Client: What is the target, and where is its site?

Consultant: It is an ABM domain-containing protein from a Chloroflexota bacterium. The site spans two helices and adjoining loop residues. All structures and binding effects here are computed, not measured.

Client: These are the sequences.

Target: MYLVVRSFEQSDPRFGNEGFRRVRDDLLPILSGIDGFVSYYSAYHRSRGTVTSVSVYETKEAAEESNRLNVDWGAKNLAIMGTVHPTTWAGEVLVAVEGLP

Starting antibody Fv: VH: DVQLQESGPSLVKPSQTLSLTCSVTGDTRKIKYWSWIRKFPGNRLEYMGYVFYNGTTFYNPSLKSRISITRDTSKNQYYLDLNSVTTEDTATYYCANKPLRYWGQGTLVTVSA VL: DIVLTQSPATLSVTPGNSVSLSCRASQSVGSSLHWYQQKSHESPRLLIKYSSILLSGIPSRFSGSGSGTDFTLSINSVETEDFGMYFCQQRELNFLTFGGGTKLEIK

Co-folded model of the target and the binder:
């Protein structure tokens, strides 16, 4: 499995709710359609204005597809909202444990 | 694990609305998408669009003014409506998940006067 | 938008011989190219994802290769159940595009 972390800094608070809505309603359908998609989390640090996402994929190829789709989607959908300095980290999952619901 | 079955009319007249149902059985817990694809005479496949588990939709731009994909989660059913059909809409229609692992058997719809 | 061109349109083969089917993309798709089989009166079945990853339950005589714009599906020692249509498929954001298909038929 592969884990991808992506951070977007300097989100304008006036567009934070709209950005999250676009992620949930537009980006998430795109990413969750990837063959090998496992999970996606997105979090907002209100005092820093940082959005961080964590996603997991079964294969390196699926993770690479998620990066390509995210870049393409972000270029078309997030620049107008003041999102800057996106950073991406990816790595192979060596340890995974899930809690009970 | 998951079985999909298309149902609906096999013959539709031009200018009418083509309406199809996809009925789903089995373990759908990991399935987030319900897609429609069609295969024209001559074997060309066309992706029509989807409804996502949260209700959001995507439609092929070539069909956008004519297509609607909806769901009834209580019945585990998904629907395709295609308005103002012509003979060029004659095709075999499939429902499927995305990334297109589970497909229905397909239903041939002929548009003819 | 990205066009997938499959060749040949029809491929006639005697069972036991090996074949290669081509899919060419008009722009690079990286490794995000997938192969489907459709036999007469059946729905399509995914064979290979991401150019070369064979799905569970698919015979090992099937293999895929390529990246960027040029992709190949190979069948080593074709069997009678392999005859039918083969489609390549790629994805842009929300839109999925299929190639025109290759018909594999008995010689």
């Amino acid at each position: 499995m592969y884990l991808v972390v992506r951070s977007f800094e300097q989100s304008d608070p006036r567009f934070g709710n709209e950005g999250f809505r676009r992620v949930r309603d537009d980006l998430l359908p795109i990413l969750s359609g990837i063959d090998g998609f496992v999970s996606y989390y997105s979090a907002y640090h209100r005092s820093r204005g940082t959005v961080t996402s964590v996603s997991v994929y079964e294969t390196k190829e699926a993770a690479e597809e998620s990066n390509r789709l995210n870049v393409d989607w972000g270029a078309k959908n997030l620049a107008i909202m003041g999102t800057v300095h996106p950073t991406t980290w990816a790595g192979e999952v060596l340890v995974a444990v899930e809690g009970l619901p | 694990d998951v079985q999909l079955q298309e149902s609906g009319p096999s013959l539709v007249k031009p200018s009418q609305t083509l309406s199809l149902t996809c009925s789903v059985t089995g373990d759908t817990r990991k399935i987030k998408y319900w897609s429609w694809i069609r295969k024209f005479p001559g074997n060309r496949l066309e992706y029509m669009g989807y409804v996502f588990y949260n209700g959001t939709t995507f439609y092929n731009p070539s069909l956008k003014s004519r297509i609607s994909i909806t769901r009834d989660t209580s019945k585990n059913q998904y629907y395709l409506d295609l308005n103002s059909v012509t003979t060029e809409d004659t095709a075999t229609y499939y429902c499927a998940n995305k990334p297109l692992r589970y497909w229905g058997q397909g239903t041939l719809v002929t548009v003819s006067a | 938008d990205i066009v997938l061109t499959q060749s040949p349109a029809t491929l006639s083969v005697t069972p036991g011989n090996s074949v290669s089917l081509s899919c060419r993309a008009s722009q690079s798709v990286g490794s995000s190219l997938h192969w489907y089989q459709q036999k007469s009166h059946e729905s399509p079945r995914l064979l290979i994802k991401y150019s070369s990853i064979l799905l569970s339950g698919i015979p090992s005589r099937f293999s895929g290769s390529g990246s960027g714009t040029d992709f190949t599906l190979s069948i080593n020692s074709v069997e009678t159940e392999d005859f039918g249509m083969y489609f390549c498929q790629q994805r842009e954001l929300n839109f999925l595009t299929f190639g025109g298909g290759t018909k594999l038929e008995i010689k």

Consultant: Numbering runs sequentially along each chain. Binder residues carry VH or VL; unlabelled ones are the target's.

Client: The first trial combines VL Y50F, I53M and R91L. VL Tyr50 hydrogen-bonds to Glu65 and Asp35's backbone, VL Ile53 touches Glu61, and VL Arg91 bonds to the backbones of Ile30 and Gly33.

Consultant: It ranks far lower, with no reliable pose. Lost hydrogen bonds may contribute, but the mutations cannot be separated.

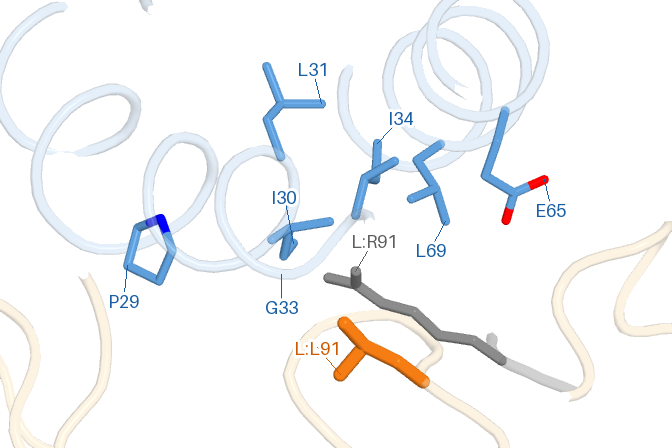
VL R91L near Ile30 and Gly33, with the old side chain gray, the new orange and target residues blue. These views use one predicted model apiece and draw its polar contacts as dashes; the text counts only contacts that most of the models share.

Client: What about VH Y50W and P99Y with VL R91G? The old residues contact Pro29, Asp35 and the Ile30/Gly33 backbone, respectively.

Consultant: The set is computed to be highly unfavorable. No convincing complex forms, perhaps because larger rings crowd the interface while glycine gives up arginine's bonds.

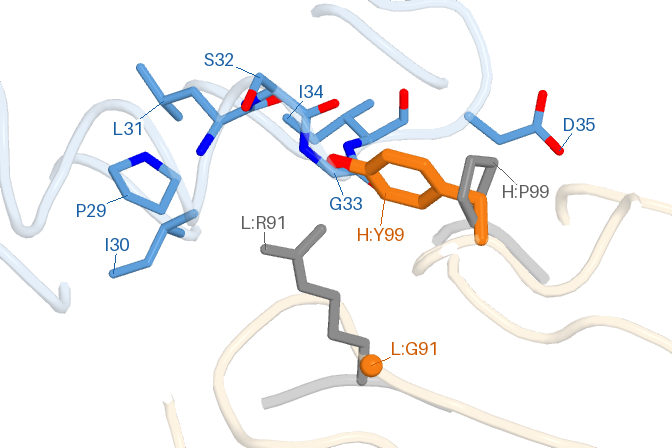
VL R91G and VH P99Y near Ile30, Gly33 and Asp35, overlaid on the parent's pose.

Client: Next come VH K98G, VL L93G and VL N94H. The lysine touches Gly33, the leucine Ile30, Leu69, Asp72 and Trp73, and the asparagine Ile30.

Consultant: Together they are predicted to strengthen binding, and this becomes the parent. Both glycines only graze the target, while VL His94 hydrogen-bonds to Asp26 and rests against Ile30. VL Arg91 leaves Ile30, and VL Ser32 reaches Glu65. Less bulk may let the loops settle closer.

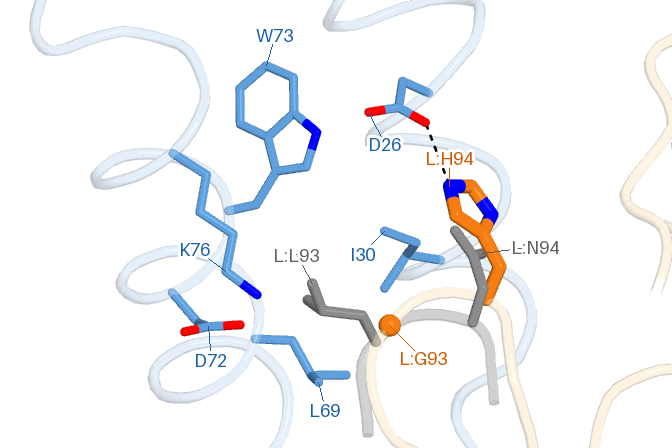
VL L93G and N94H near Asp26, Ile30 and Leu69.

Client: And VL Y50N alone, in CDR-L2? Besides its hydrogen bonds, the tyrosine lies against Glu61, Ala62 and Glu65.

Consultant: That is predicted to weaken binding sharply, leaving the pose uncertain. Asparagine is probably too small to cover that helix surface.

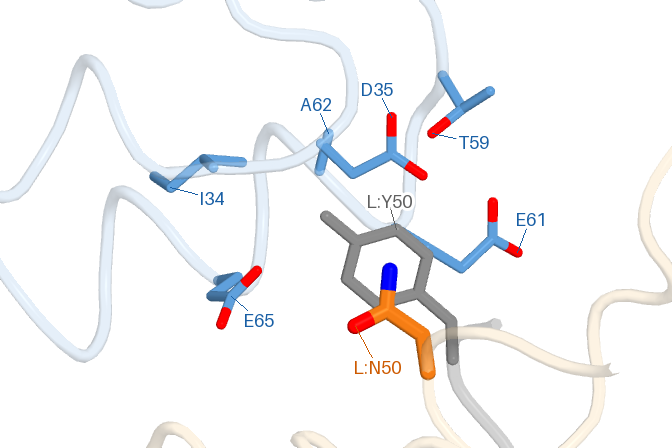
VL Y50N near Asp35 and Glu65, overlaid on the parent's pose.

Client: How does VL G93W fare, where glycine brushes Ile30 and Leu69?

Consultant: It ranks lower, although tryptophan reaches Ile30, Asp72, Trp73 and Lys76. This CDR-L3 position may need glycine's smallness or flexibility more than extra contact.

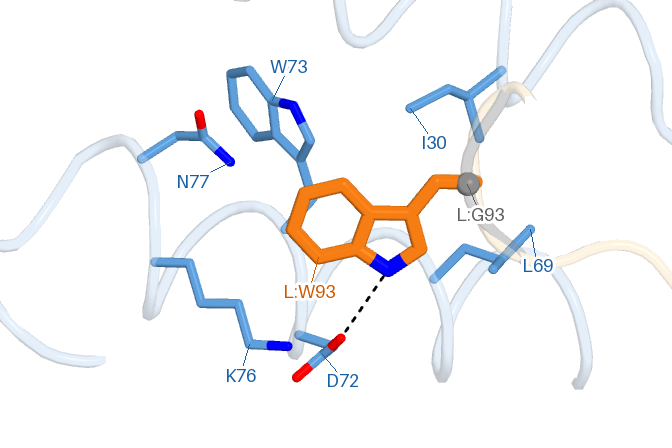
VL G93W near Ile30, Trp73 and Lys76.

Client: Take VL Y50W, R91K and G93Y, replacing the tyrosine at Asp35 and Glu65, the arginine at Gly33 and the glycine near Ile30.

Consultant: The variant ranks far lower and lacks a dependable pose. Added bulk could be responsible, though no mutation is isolated.

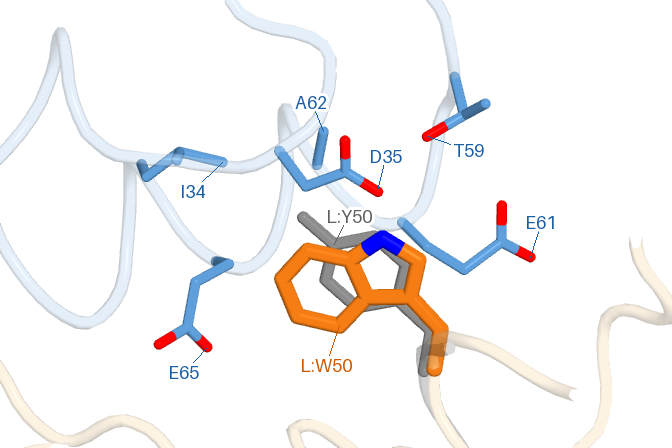
VL Y50W near Asp35, Glu61 and Glu65.

Client: What of VH T56V with VL S52K and E92S? The threonine skims Asp25; the others make no lasting contact.

Consultant: This is computed to be favorable, and all three carry forward. VH Val56 sits more firmly against Asp25, while both VL positions stay off the target. The added positive charge may also suit this acidic site.

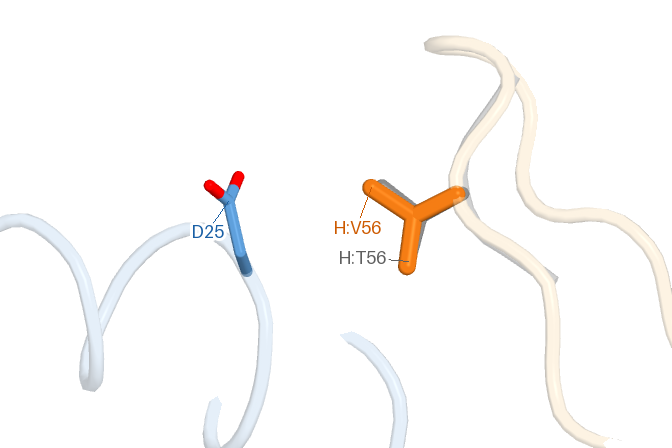
VH T56V beside Asp25.

Client: Now VH G98N with VL Y50D and R91K. The glycine and arginine meet Gly33, and the tyrosine spans Asp35 and Glu65.

Consultant: Binding is predicted to weaken greatly, and no clear pose emerges. Aspartate among the target's carboxylates would plausibly be repelled, though the other mutations may contribute.

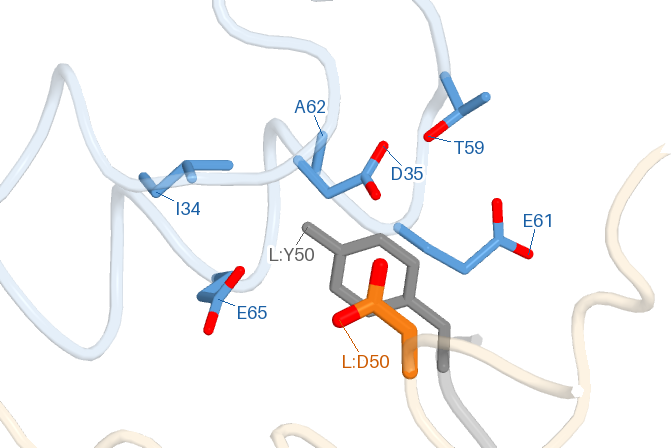
VL Y50D near Asp35, Glu61 and Glu65, overlaid on the parent's pose.

Client: Consider VH Y33Q, VH N54Q and VL I53V. The tyrosine covers Ser32 and Gly33, the asparagine grazes Asp25, and the isoleucine touches Glu61.

Consultant: It ranks about level, so the parent stays. VH Gln33 bonds to Pro29's backbone, VH Gln54 reaches Arg24, and VL Val53 keeps Glu61. VL Ser32's contact and VL Tyr50's bond with Glu65 disappear, possibly cancelling the gains.

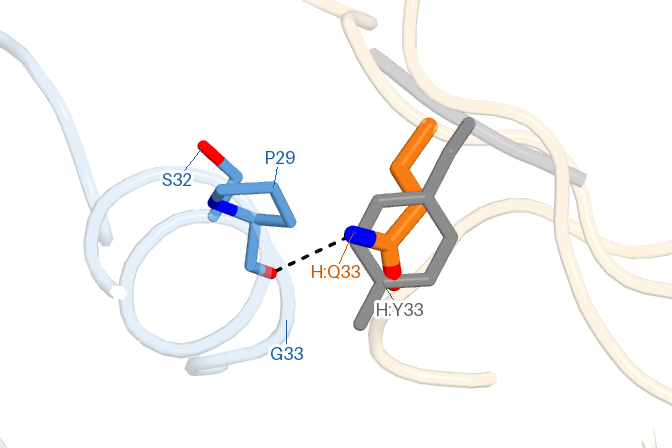
VH Y33Q near Pro29, Ser32 and Gly33.

Client: And VH Y50F by itself, where tyrosine rests on Pro29?

Consultant: It is computed to be strongly unfavorable. Phenylalanine still touches Pro29, so the contacts do not explain why the hydroxyl matters.

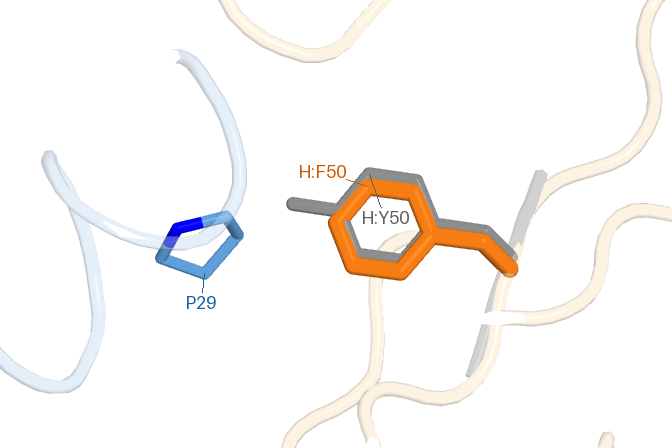
VH Y50F beside Pro29.

Client: Suppose VH Y50F comes with VH R101V and VL G30F. Beyond that Pro29 contact, the arginine salt-bridges Asp35 and the glycine brushes Arg68.

Consultant: This ranks far lower, without a trustworthy pose. VH Y50F alone already costs heavily, so the others' effects remain unclear.

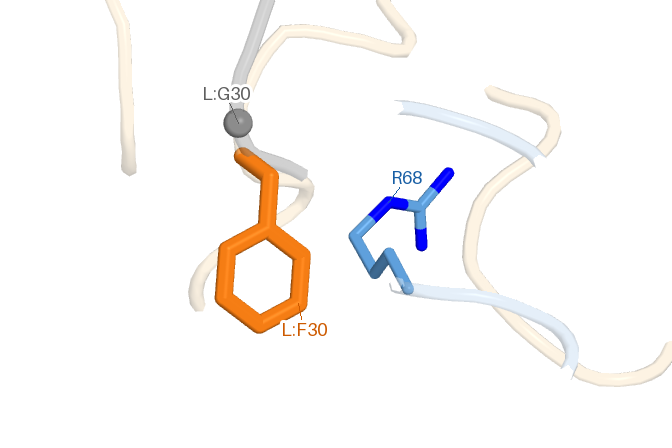
VL G30F near Arg68, overlaid on the parent's pose.

Client: What does VH Y33L do, replacing the CDR-H1 ring over Ser32 and Gly33?

Consultant: It is predicted to strengthen binding and joins the parent. Leucine settles on Pro29, and VH Pro99 now reaches Gly33. A smaller hydrophobic side chain probably suits the proline while making room for CDR-H3.

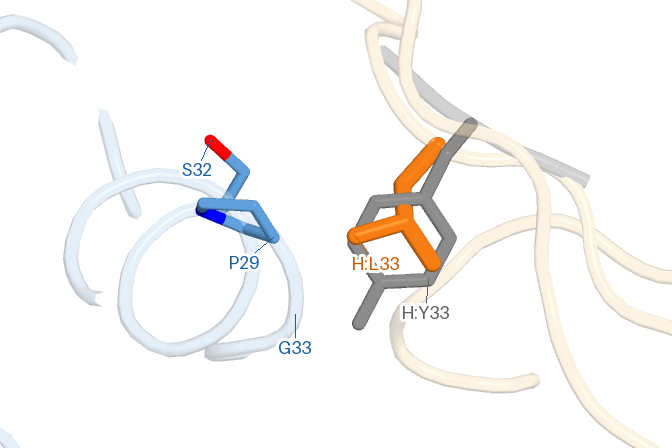
VH Y33L near Pro29, Ser32 and Gly33.

Client: How about VL S32T, where serine touches Glu65?

Consultant: The ranking is essentially unchanged, and serine stays. Threonine keeps that contact, while VL Tyr50 loses its bond to Asp35's backbone. The extra methyl apparently offers no net gain.

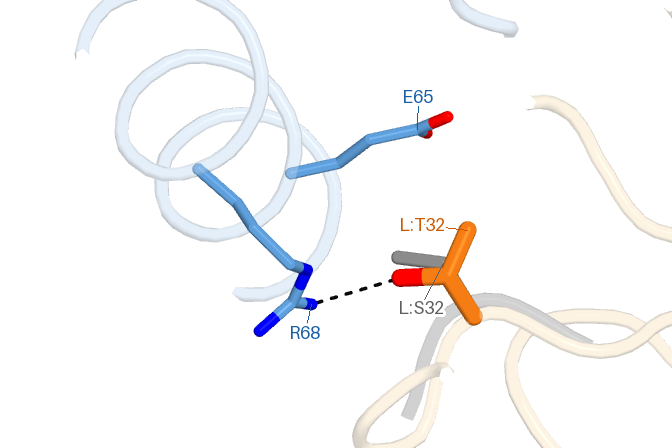
VL S32T near Glu65 and Arg68.

Client: Then VH L33I, VH R101S and VL Y50F? The leucine touches Pro29, the arginine pairs with Asp35, and the tyrosine bonds to Asp35 and Glu65.

Consultant: They are computed to be roughly neutral and are not kept. VH Ile33 touches Pro29 and Ser32, VH Ser101 loses contact, and VL Phe50 packs against Asp35, Glu61 and Ala62 without hydrogen bonds. The ring seems to matter more than its hydroxyl, and that salt bridge looks dispensable here.

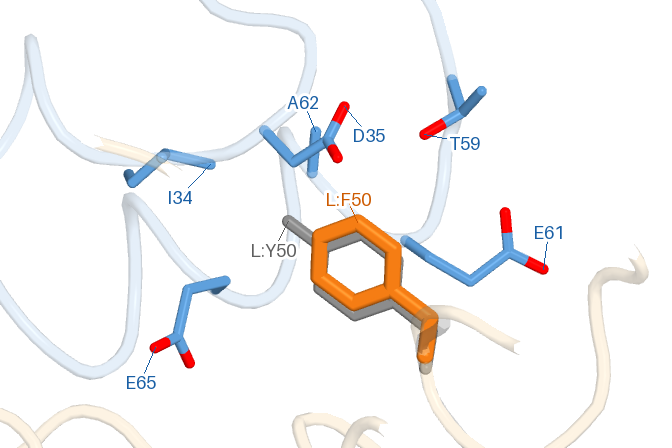
VL Y50F near Asp35, Glu61 and Ala62.

Client: What about VH L33F, VH R101K and VL R91K, whose old residues contact Pro29, Asp35 and Gly33, respectively?

Consultant: The combination ranks lower. VH Phe33 shifts to Gly33, VH Lys101 misses Asp35, and VL Lys91 turns toward Ile30 and Leu69, without the Gly33 bond. VH Pro99 loses Gly33 and Ile34, so this loop may be less well gripped.

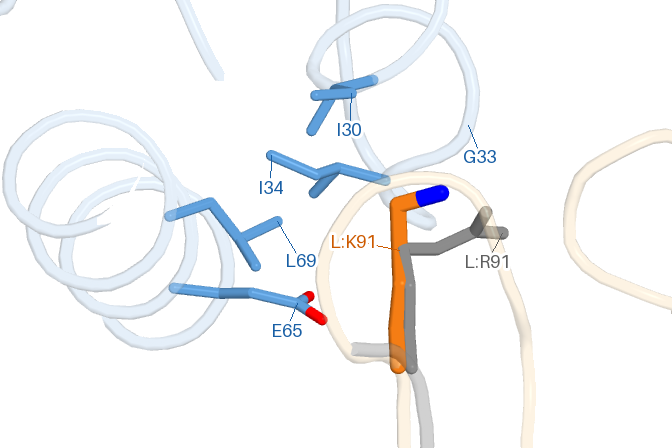
VL R91K near Ile30, Gly33 and Leu69.

Client: And restoring starting residues with VH L33Y, VL G93L and VL H94N? The leucine touches Pro29, the glycine skims Ile30 and Leu69, and the histidine bonds to Asp26.

Consultant: That is predicted to weaken binding substantially. VH Tyr33 covers Gly33, which VH Pro99 loses, and VL Leu93 spreads toward Trp73 and Lys76. VL Asn94 still bonds to Asp26 but packs only against Ile30. Again, bulk may hinder a close fit.

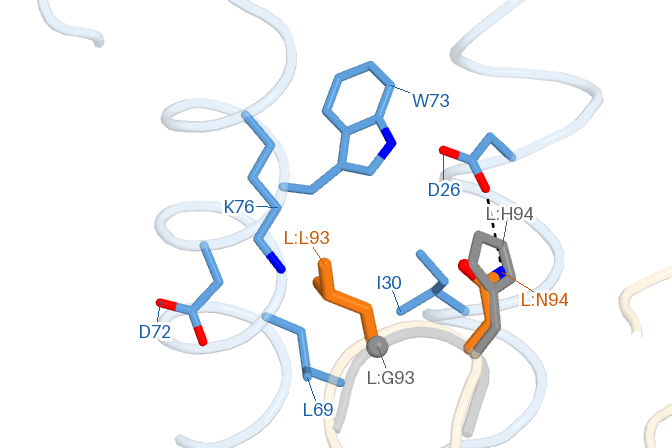
VL G93L and H94N near Asp26, Ile30 and Trp73.

Client: Which design comes out best?

Consultant: The one with VH Y33L, T56V and K98G and VL S52K, E92S, L93G and N94H. It ranks far higher than the start, with a moderately confident predicted interface.

Final Fv: VH: DVQLQESGPSLVKPSQTLSLTCSVTGDTRKIKLWSWIRKFPGNRLEYMGYVFYNGVTFYNPSLKSRISITRDTSKNQYYLDLNSVTTEDTATYYCANGPLRYWGQGTLVTVSA VL: DIVLTQSPATLSVTPGNSVSLSCRASQSVGSSLHWYQQKSHESPRLLIKYSKILLSGIPSRFSGSGSGTDFTLSINSVETEDFGMYFCQQRSGHFLTFGGGTKLEIK

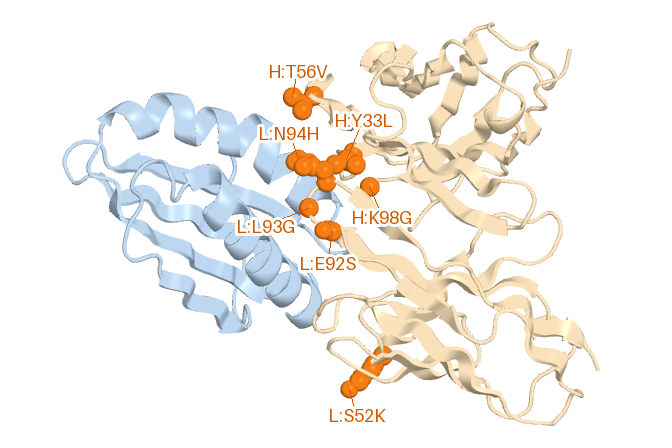
The final complex, with the target pale blue, the binder pale orange and changed side chains as orange spheres.

Client: So what does this target want?

Consultant: The predictions favor VH Leu33, Tyr50 and Phe52 around Pro29, with VH Pro99 against Gly33, Ile34 and Asp35. They favor tyrosine, or possibly phenylalanine, at VL 50 beside Glu61 and Ala62, and VL Arg91 bonding to Gly33's backbone, though that arginine is never changed alone. VL His94 at Asp26, VH Val56 at Asp25 and glycines at VH 98 and VL 93 are supported as parts of combinations. VL Lys49 and VH Arg101 meet Asp35's charge, the latter seemingly optional.

Avoid bulk at VL 93, aromatic rings at VH 33, small polar or acidic residues at VL 50, and removing the hydroxyl of VH Tyr50.